Nanobody design against acyl-CoA thioesterase

Target, acyl-CoA thioesterase: MTAEAPTAPALSHGRLVPVTVHFDDLDALGLLHNARYPVMVERAWTELWAGHGVRFEGDWEAAGDACNAVRELTIGYEAPVTRPGAYAVHLWLDRLGTTGLTYGFRFCSADGATTYARGTRVLVRLDARTLRPAPWSEAFRTAGRALLRPAD

Starting nanobody (VHH): QVQLQESGGGLVQAGGSLRLSCTASGRTFSIYTMGWFRQAPGKEREFVATVSSNGSKTDYADSVKGRFTISRDNAKNTVYLQMNSLKPEDTAVYYCAAFKKLGGSFTIIELYWGQGTQVTVSS

The two are predicted to dock like this:
Amino acid sequence: MTAEAPTAPALSHGRLVPVTVHFDDLDALGLLHNARYPVMVERAWTELWAGHGVRFEGDWEAAGDACNAVRELTIGYEAPVTRPGAYAVHLWLDRLGTTGLTYGFRFCSADGATTYARGTRVLVRLDARTLRPAPWSEAFRTAGRALLRPAD
Amino acid sequence: QVQLQESGGGLVQAGGSLRLSCTASGRTFSIYTMGWFRQAPGKEREFVATVSSNGSKTDYADSVKGRFTISRDNAKNTVYLQMNSLKPEDTAVYYCAAFKKLGGSFTIIELYWGQGTQVTVSS
Repeated sequence: MTAEAPTAPALSHGRLVPVTVHFDDLDALGLLHNARYPVMVERAWTELWAGHGVRFEGDWEAAGDACNAVRELTIGYEAPVTRPGAYAVHLWLDRLGTTGLTYGFRFCSADGATTYARGTRVLVRLDARTLRPAPWSEAFRTAGRALLRPAD
Repeated sequence: QVQLQESGGGLVQAGGSLRLSCTASGRTFSIYTMGWFRQAPGKEREFVATVSSNGSKTDYADSVKGRFTISRDNAKNTVYLQMNSLKPEDTAVYYCAAFKKLGGSFTIIELYWGQGTQVTVSS
């Protein structure tokens, strides 16, 4: 019998997106700096949507659903990250509106078992030509519905 | 946190040229993508041009391509819009914008606007 860690708990909702913590992400105390978590969460979010054809690169006017603004970020830090290596971001939607959404996140171990930080981010989709709120595309909404957290 | 001040607007005849300037104060200018938007009377604000933080990538609205050039001087914390071959439909208030984007994405985490400068093109 090996002393291997138990298998990860099954997710009840959302997706795990792999991320890597590099040695140079750690601060002088050997901890993942608090400012790195939001950046890593956004990268995981971008990666998730690239798989659904949302382009985060290209010409300004062609940005589509990728053109959005962060209205709010809430993050709670639960345990320190002290080692480089493989981790994950657990992502789901709490709300999907016409021009906005709220997504939840959990920065966790690669298997999802240990939580290091969690929170939410509110996005407003923008028309890149006007920078006013605009509806998410139907393709985006369809993919997003699959990520909605079930109601209590 | 970032304050933007436009200058260089005014009255010009069709076919003429103007150069708009926008100077930033507050935070480090070199981390922002800079842009110009405009709003004509009775119309929605519209995109004109953007320039990346290091100046290497520019984008233009189709209506201004070939006539307008955006550039920046990070040492002077200033972005410019050179407007040539002006037409009466270019008449608008021109707004400078500064964007802090997350990664290389179009997700905006900070957005600042200037007060605007009037450009009037007479026929």

Residues are numbered sequentially along each chain, not by an antibody scheme. All structures and binding changes here are computed, not measured in the lab.

The site spans a target strand at Asn68 to Val70, the helix residue Glu42, and two loops, one around Phe56 and Trp60 and the other around Leu131. The starting binder's CDR3 pairs with the strand through the backbone of Ile108, while its Phe99 lies against target Trp60 and Leu131. Its framework also takes part: Phe37 and Trp113 meet target Leu131, Phe47 touches both loops, and Glu44 forms a salt bridge with target Arg132.

1. With T107L in CDR3, the predicted interface is far worse than that of the starting design, which remains the parent (the best design so far). Binder Thr107 rests against target Glu42 and Asn68 and hydrogen-bonds to both. With leucine, the binder cannot be placed reliably. Leucine is larger and has no hydroxyl, so it probably fits poorly between these polar partners.

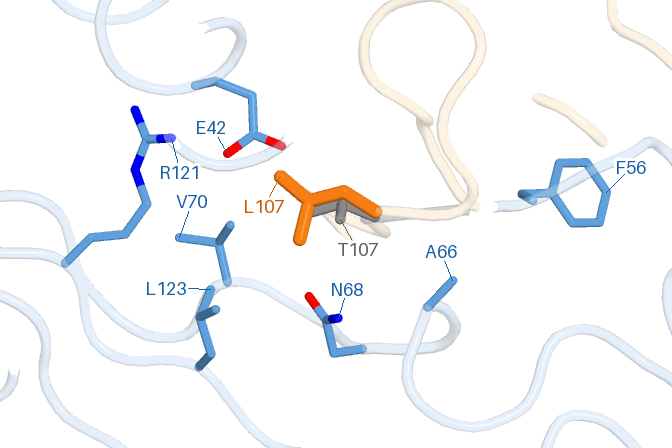
T107L near target Glu42, Asn68 and Val70, with the old side chain in gray, the new one in orange and target residues in blue. Throughout, dashed lines are the polar contacts of just the one model drawn; the text counts only contacts that most of the models share.

2. Grafting K100Q onto the parent leaves its predicted grip about the same, and the substitution is not kept. Neither lysine nor glutamine at this CDR3 position holds a steady contact with the target, which may be why removing the charge matters little.

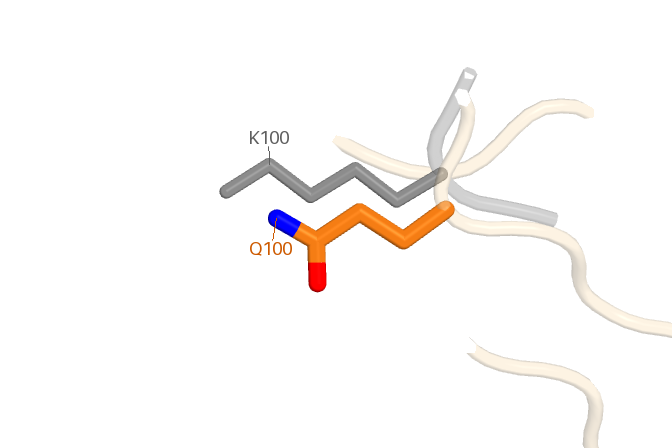
K100Q, with no target residue close enough to be drawn.

3. The T107S form is predicted to perform on a par with the parent, which stays in place. Serine keeps the hydrogen bond to target Asn68 but gives up the one to Glu42 and the packing against both. Elsewhere, binder Glu46 gains a salt bridge to target Arg129, and binder Ile108 loses contact with target Ala69. Set beside leucine, this suggests that a small side chain bonding to Asn68 is sufficient here.

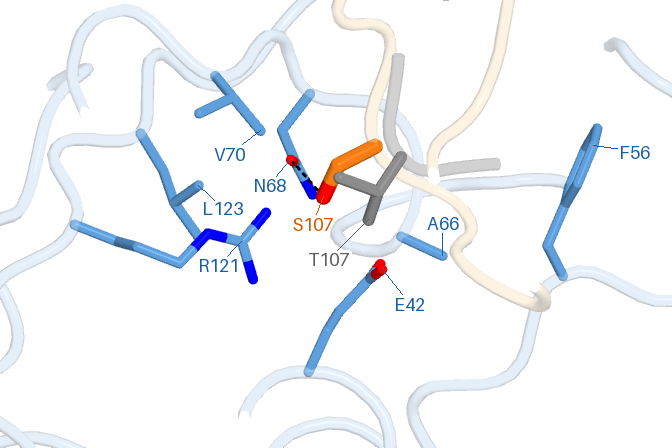
T107S beside target Glu42, Asn68 and Val70.

4. Modeling suggests that with F99P the binder loses a great deal of affinity, so the parent stands. Phe99 in CDR3 contacts target Trp60 and Leu131, linking the two loops, whereas the proline variant has no dependable binding position. Losing the aromatic ring is a likely cause, though proline may also distort the CDR3 backbone.

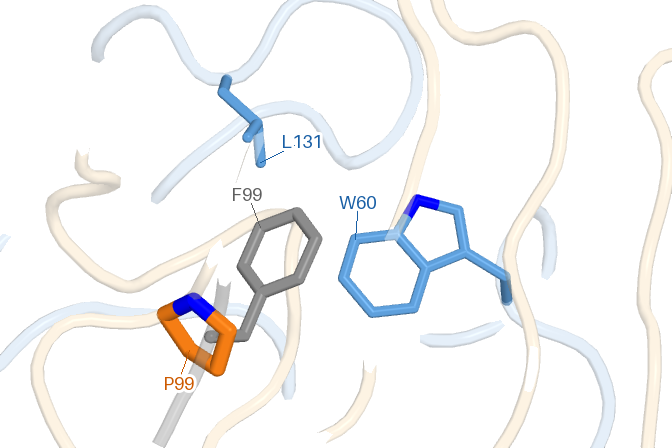
F99P laid onto the parent's pose, with target Trp60 and Leu131.

5. Variant G104R gives a predicted affinity gain and becomes the parent. Gly104 in CDR3 only grazes target Phe56, while arginine reaches target Glu57 and forms a salt bridge. Pairing a long, positive side chain with this acidic loop plausibly accounts for the gain.

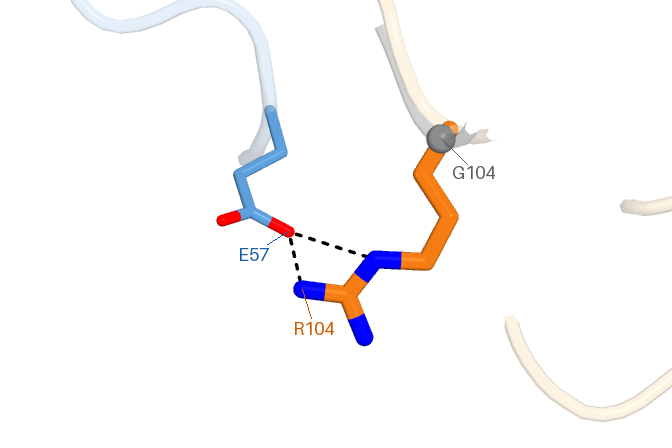
G104R and target Glu57.

6. The modeled interface for F106G is about equal to the parent's, and the substitution is not carried forward. In this parent, CDR3 residue Phe106 makes a backbone hydrogen bond with target Phe56 and lies against Phe56, Glu57, Gly58, Trp60, Ala63, Ala66 and Cys67. Glycine merely brushes Phe56, Ala66 and Asn68, and binder Thr107 stops packing against Asn68. The ring apparently contributes less on balance than its broad contact suggests.

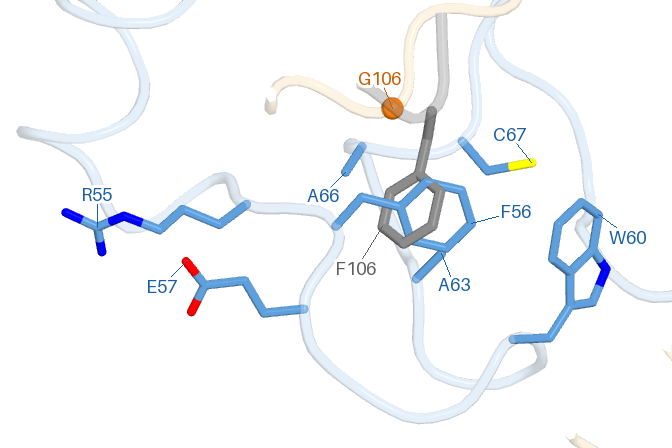
F106G among target Phe56, Glu57, Trp60, Ala63, Ala66 and Cys67.

7. Adding I109D to the parent greatly loosens its predicted grip, and the substitution is dropped. Ile109 in CDR3 sits against target Val70, and with aspartate no convincing complex emerges. Trading a hydrophobic contact for a charge beside the paired strands may be costly, at least in this parent's CDR3.

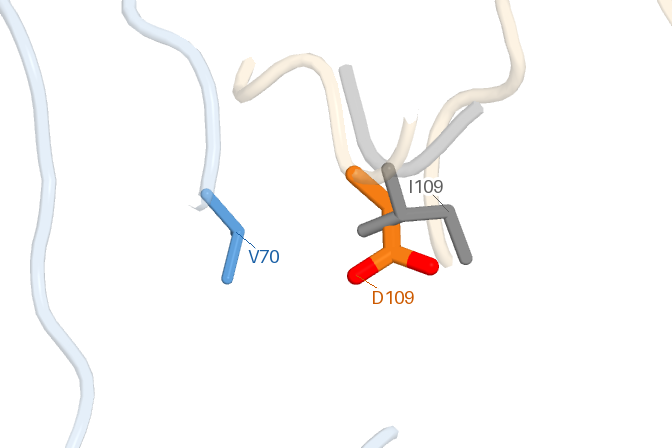
I109D next to target Val70.

8. The form combining K101L, R104G and I109D is predicted to perform better than the parent and replaces it. Binder position 101 has no steady target contact as lysine or leucine. The return to Gly104 removes the salt bridge to target Glu57, and Asp109 only skims target Val70. These contacts do not explain the gain, and none of the three CDR3 substitutions can take the credit alone. Since I109D fares so badly in step 7, its effect appears to depend on the rest of the loop.

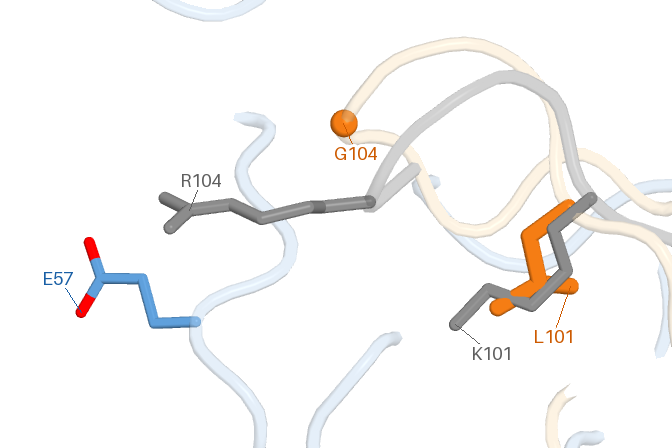
R104G and K101L, with target Glu57.

9. With S105Q, modeling suggests that the binder retains its affinity, and the parent is unchanged. Ser105 in CDR3 hydrogen-bonds to target Glu42. The longer glutamine instead touches target Thr46 and bonds to the backbone of Phe56, while binder Phe106 exchanges target Ala66 for Ala128. The gains and losses seem to cancel.

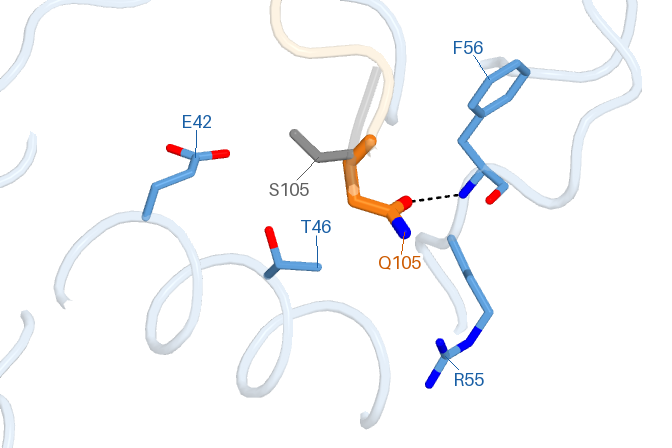
S105Q with target Glu42, Thr46, Arg55 and Phe56.

10. Variant T107W brings a large predicted affinity loss and is set aside. Binder Thr107 hydrogen-bonds to target Glu42 and Asn68 in the parent, but the tryptophan variant cannot be positioned with confidence. As with leucine, a bulky side chain probably crowds a polar spot that accepts threonine or serine.

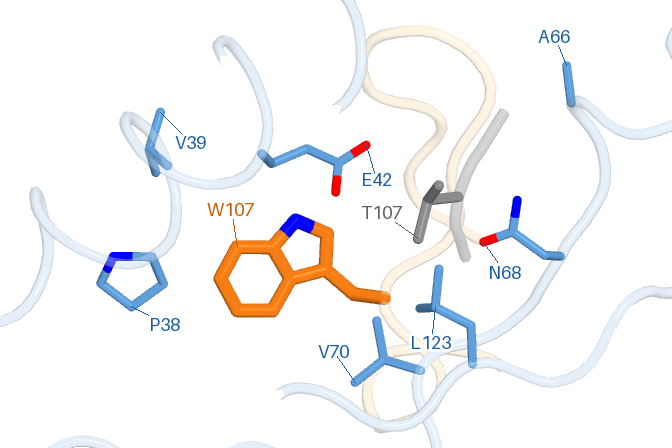
T107W laid onto the parent's pose, near target Pro38, Val39, Glu42 and Asn68.

11. For F106T, the computed interface is far worse than the parent's, so Phe106 stays. Phenylalanine contacts target Phe56, Trp60, Ala63 and Ala66. Threonine keeps the first three, adds Cys67, and hydrogen-bonds to the backbone of Ala66 and Cys67, while binder Thr107 loses its hold on target Glu42. The contacts alone do not explain so large a loss. Because glycine is tolerated in step 6, threonine's branched, polar side chain is a likelier cause than the missing ring.

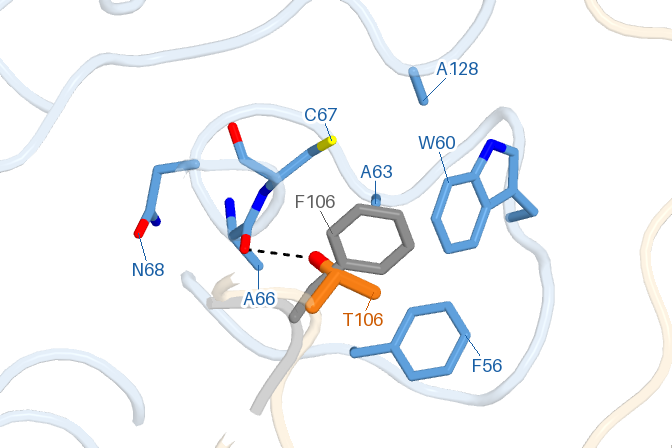
F106T among target Phe56, Trp60, Ala63, Ala66 and Cys67.

12. Grafting K100L onto the parent loosens its predicted grip, and lysine is retained. Neither residue engages the target steadily, but binder framework residue Arg45 loses its hydrogen bond to the backbone of target Thr130. The effect is presumably indirect, perhaps through the shape of CDR3.

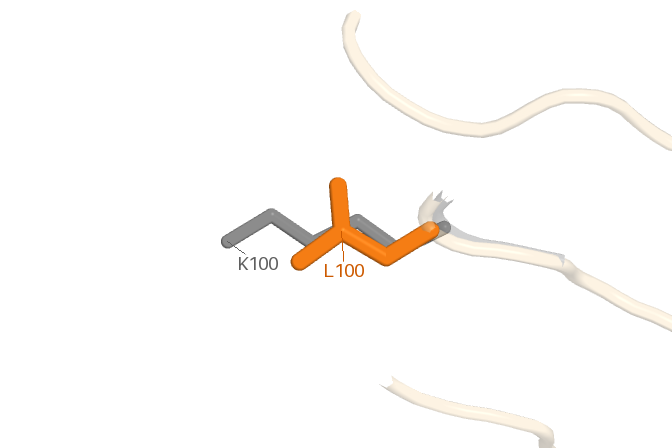
K100L, with no target residue within drawing range.

13. The D59K form is expected to perform far worse than the parent and is not kept. Binder Asp59, in CDR2, sits close to the like charge of the target's own Asp59, touches that residue and Trp60, and hydrogen-bonds to the Trp60 backbone. Lysine turns the apparent repulsion into a salt bridge, and binder Phe37 gains contact with target Arg129, but this position's interactions with Trp60 disappear. They seem to be worth more than matching the charges.

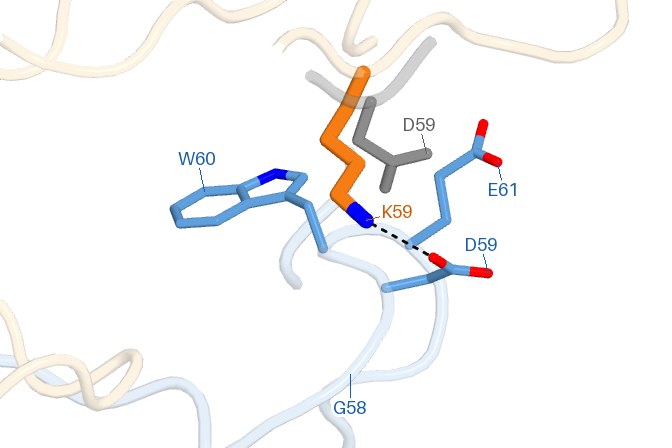
Binder D59K facing target Gly58, Asp59, Trp60 and Glu61.

14. Modeling suggests that with S53W, K100L and L101R together the binder loses much of its affinity, so none is kept. Binder positions 53 (CDR2) and 100 have no steady target contact before or after. Arg101 makes a glancing contact with target Trp60, and binder Leu102 comes away from target Glu42. K100L is unfavorable alone in step 12, but the further loss cannot be assigned to either of the other substitutions.

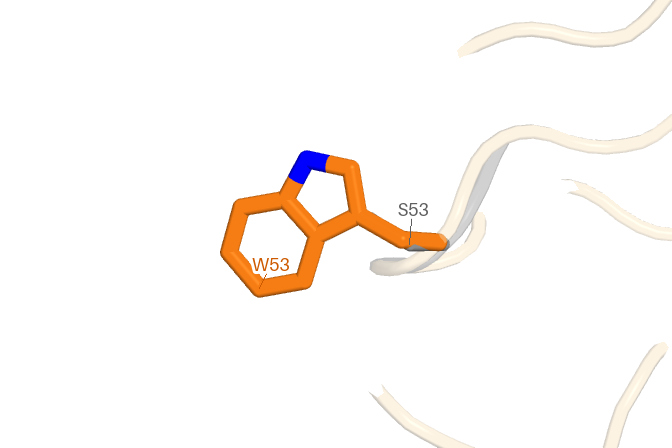
S53W, with no target residue near enough to appear.

15. Variant F106G, now made on the parent from step 8, gives a predicted affinity gain and is carried forward. The ring's packing against target Phe56, Trp60, Ala63 and Ala66 gives way to faint contacts with Phe56, Ala66, Cys67 and Asn68. Binder Leu101 now settles against target Phe56, and binder Asp59 adds a hydrogen bond to the backbone of target Glu61. Binder Arg45 loses its bond to target Thr130, and binder Thr107 loses its contacts with target Glu42. Glycine may free the space or flexibility that Leu101 needs to reach Phe56. That would fit the neutral result in step 6, where position 101 is lysine, although the parents also differ at 104 and 109.

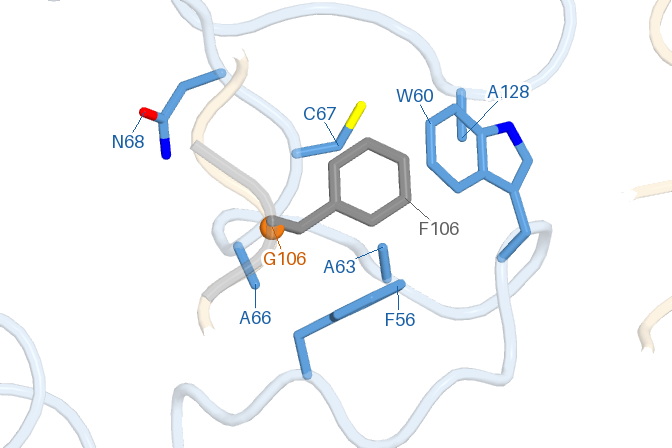
F106G with target Phe56, Trp60, Ala66, Cys67 and Asn68.

16. The predicted interface for K100R is worse than the parent's, and the substitution is dropped. Arginine keeps the charge and, like lysine, has no steady target contact. Binder Arg45 regains its bond to target Thr130, and binder Leu101 and Leu111 pick up target Trp60 and Leu131 respectively, while binder Glu44 stops packing against target Arg132. These shifts offer no clear reason for the loss.

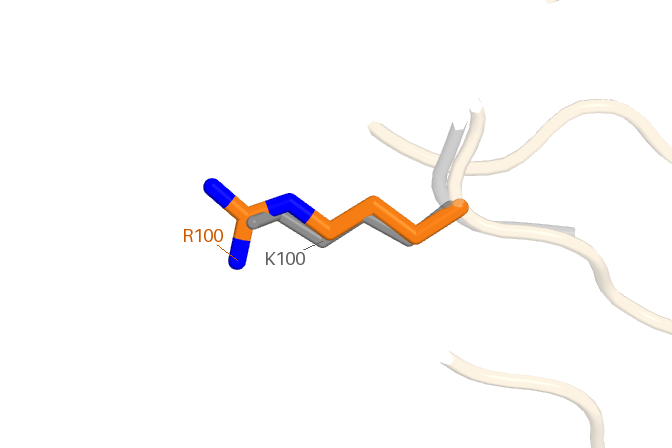
K100R, with no target residue close enough to show.

The best design is the one from step 15. It carries K101L, F106G and I109D, has a confidently modeled interface, and is predicted to bind far better than the starting nanobody.

Final sequence: QVQLQESGGGLVQAGGSLRLSCTASGRTFSIYTMGWFRQAPGKEREFVATVSSNGSKTDYADSVKGRFTISRDNAKNTVYLQMNSLKPEDTAVYYCAAFKLLGGSGTIDELYWGQGTQVTVSS

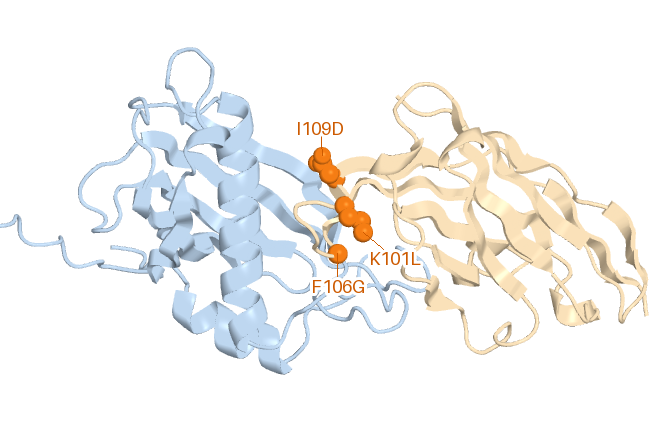
The final complex, with the target in pale blue, the binder in pale orange and the side chains that differ from the start as orange spheres.

The predictions favor a binder that covers target Trp60 and Leu131 with aromatic side chains and pairs with the target strand at Asn68 to Val70. Binder Phe99 spans the two hydrophobic residues, supported by Phe37, Phe47 and Trp113, while Ile108 supplies the backbone pairing. Binder Glu44 and Lys57 add salt bridges to target Arg132 and Asp59. Of these binder positions, only 99 is tested by substitution. Position 107 is best filled by threonine or serine, both small and able to bond to target Asn68. Binder position 59 does better with aspartate, which bonds to the target's loop backbone, despite the like charge nearby.

The favored CDR3 combines Leu101 against target Phe56 with Gly106 and Asp109. These are best treated as a set, since the last two behave differently in another parent. Arg104 helps in the starting loop but is absent from the best design. The predictions argue against proline at binder position 99, bulk at 107, threonine at 106, lysine at 59, and leucine or arginine at 100, even though that position makes no steady contact with the target.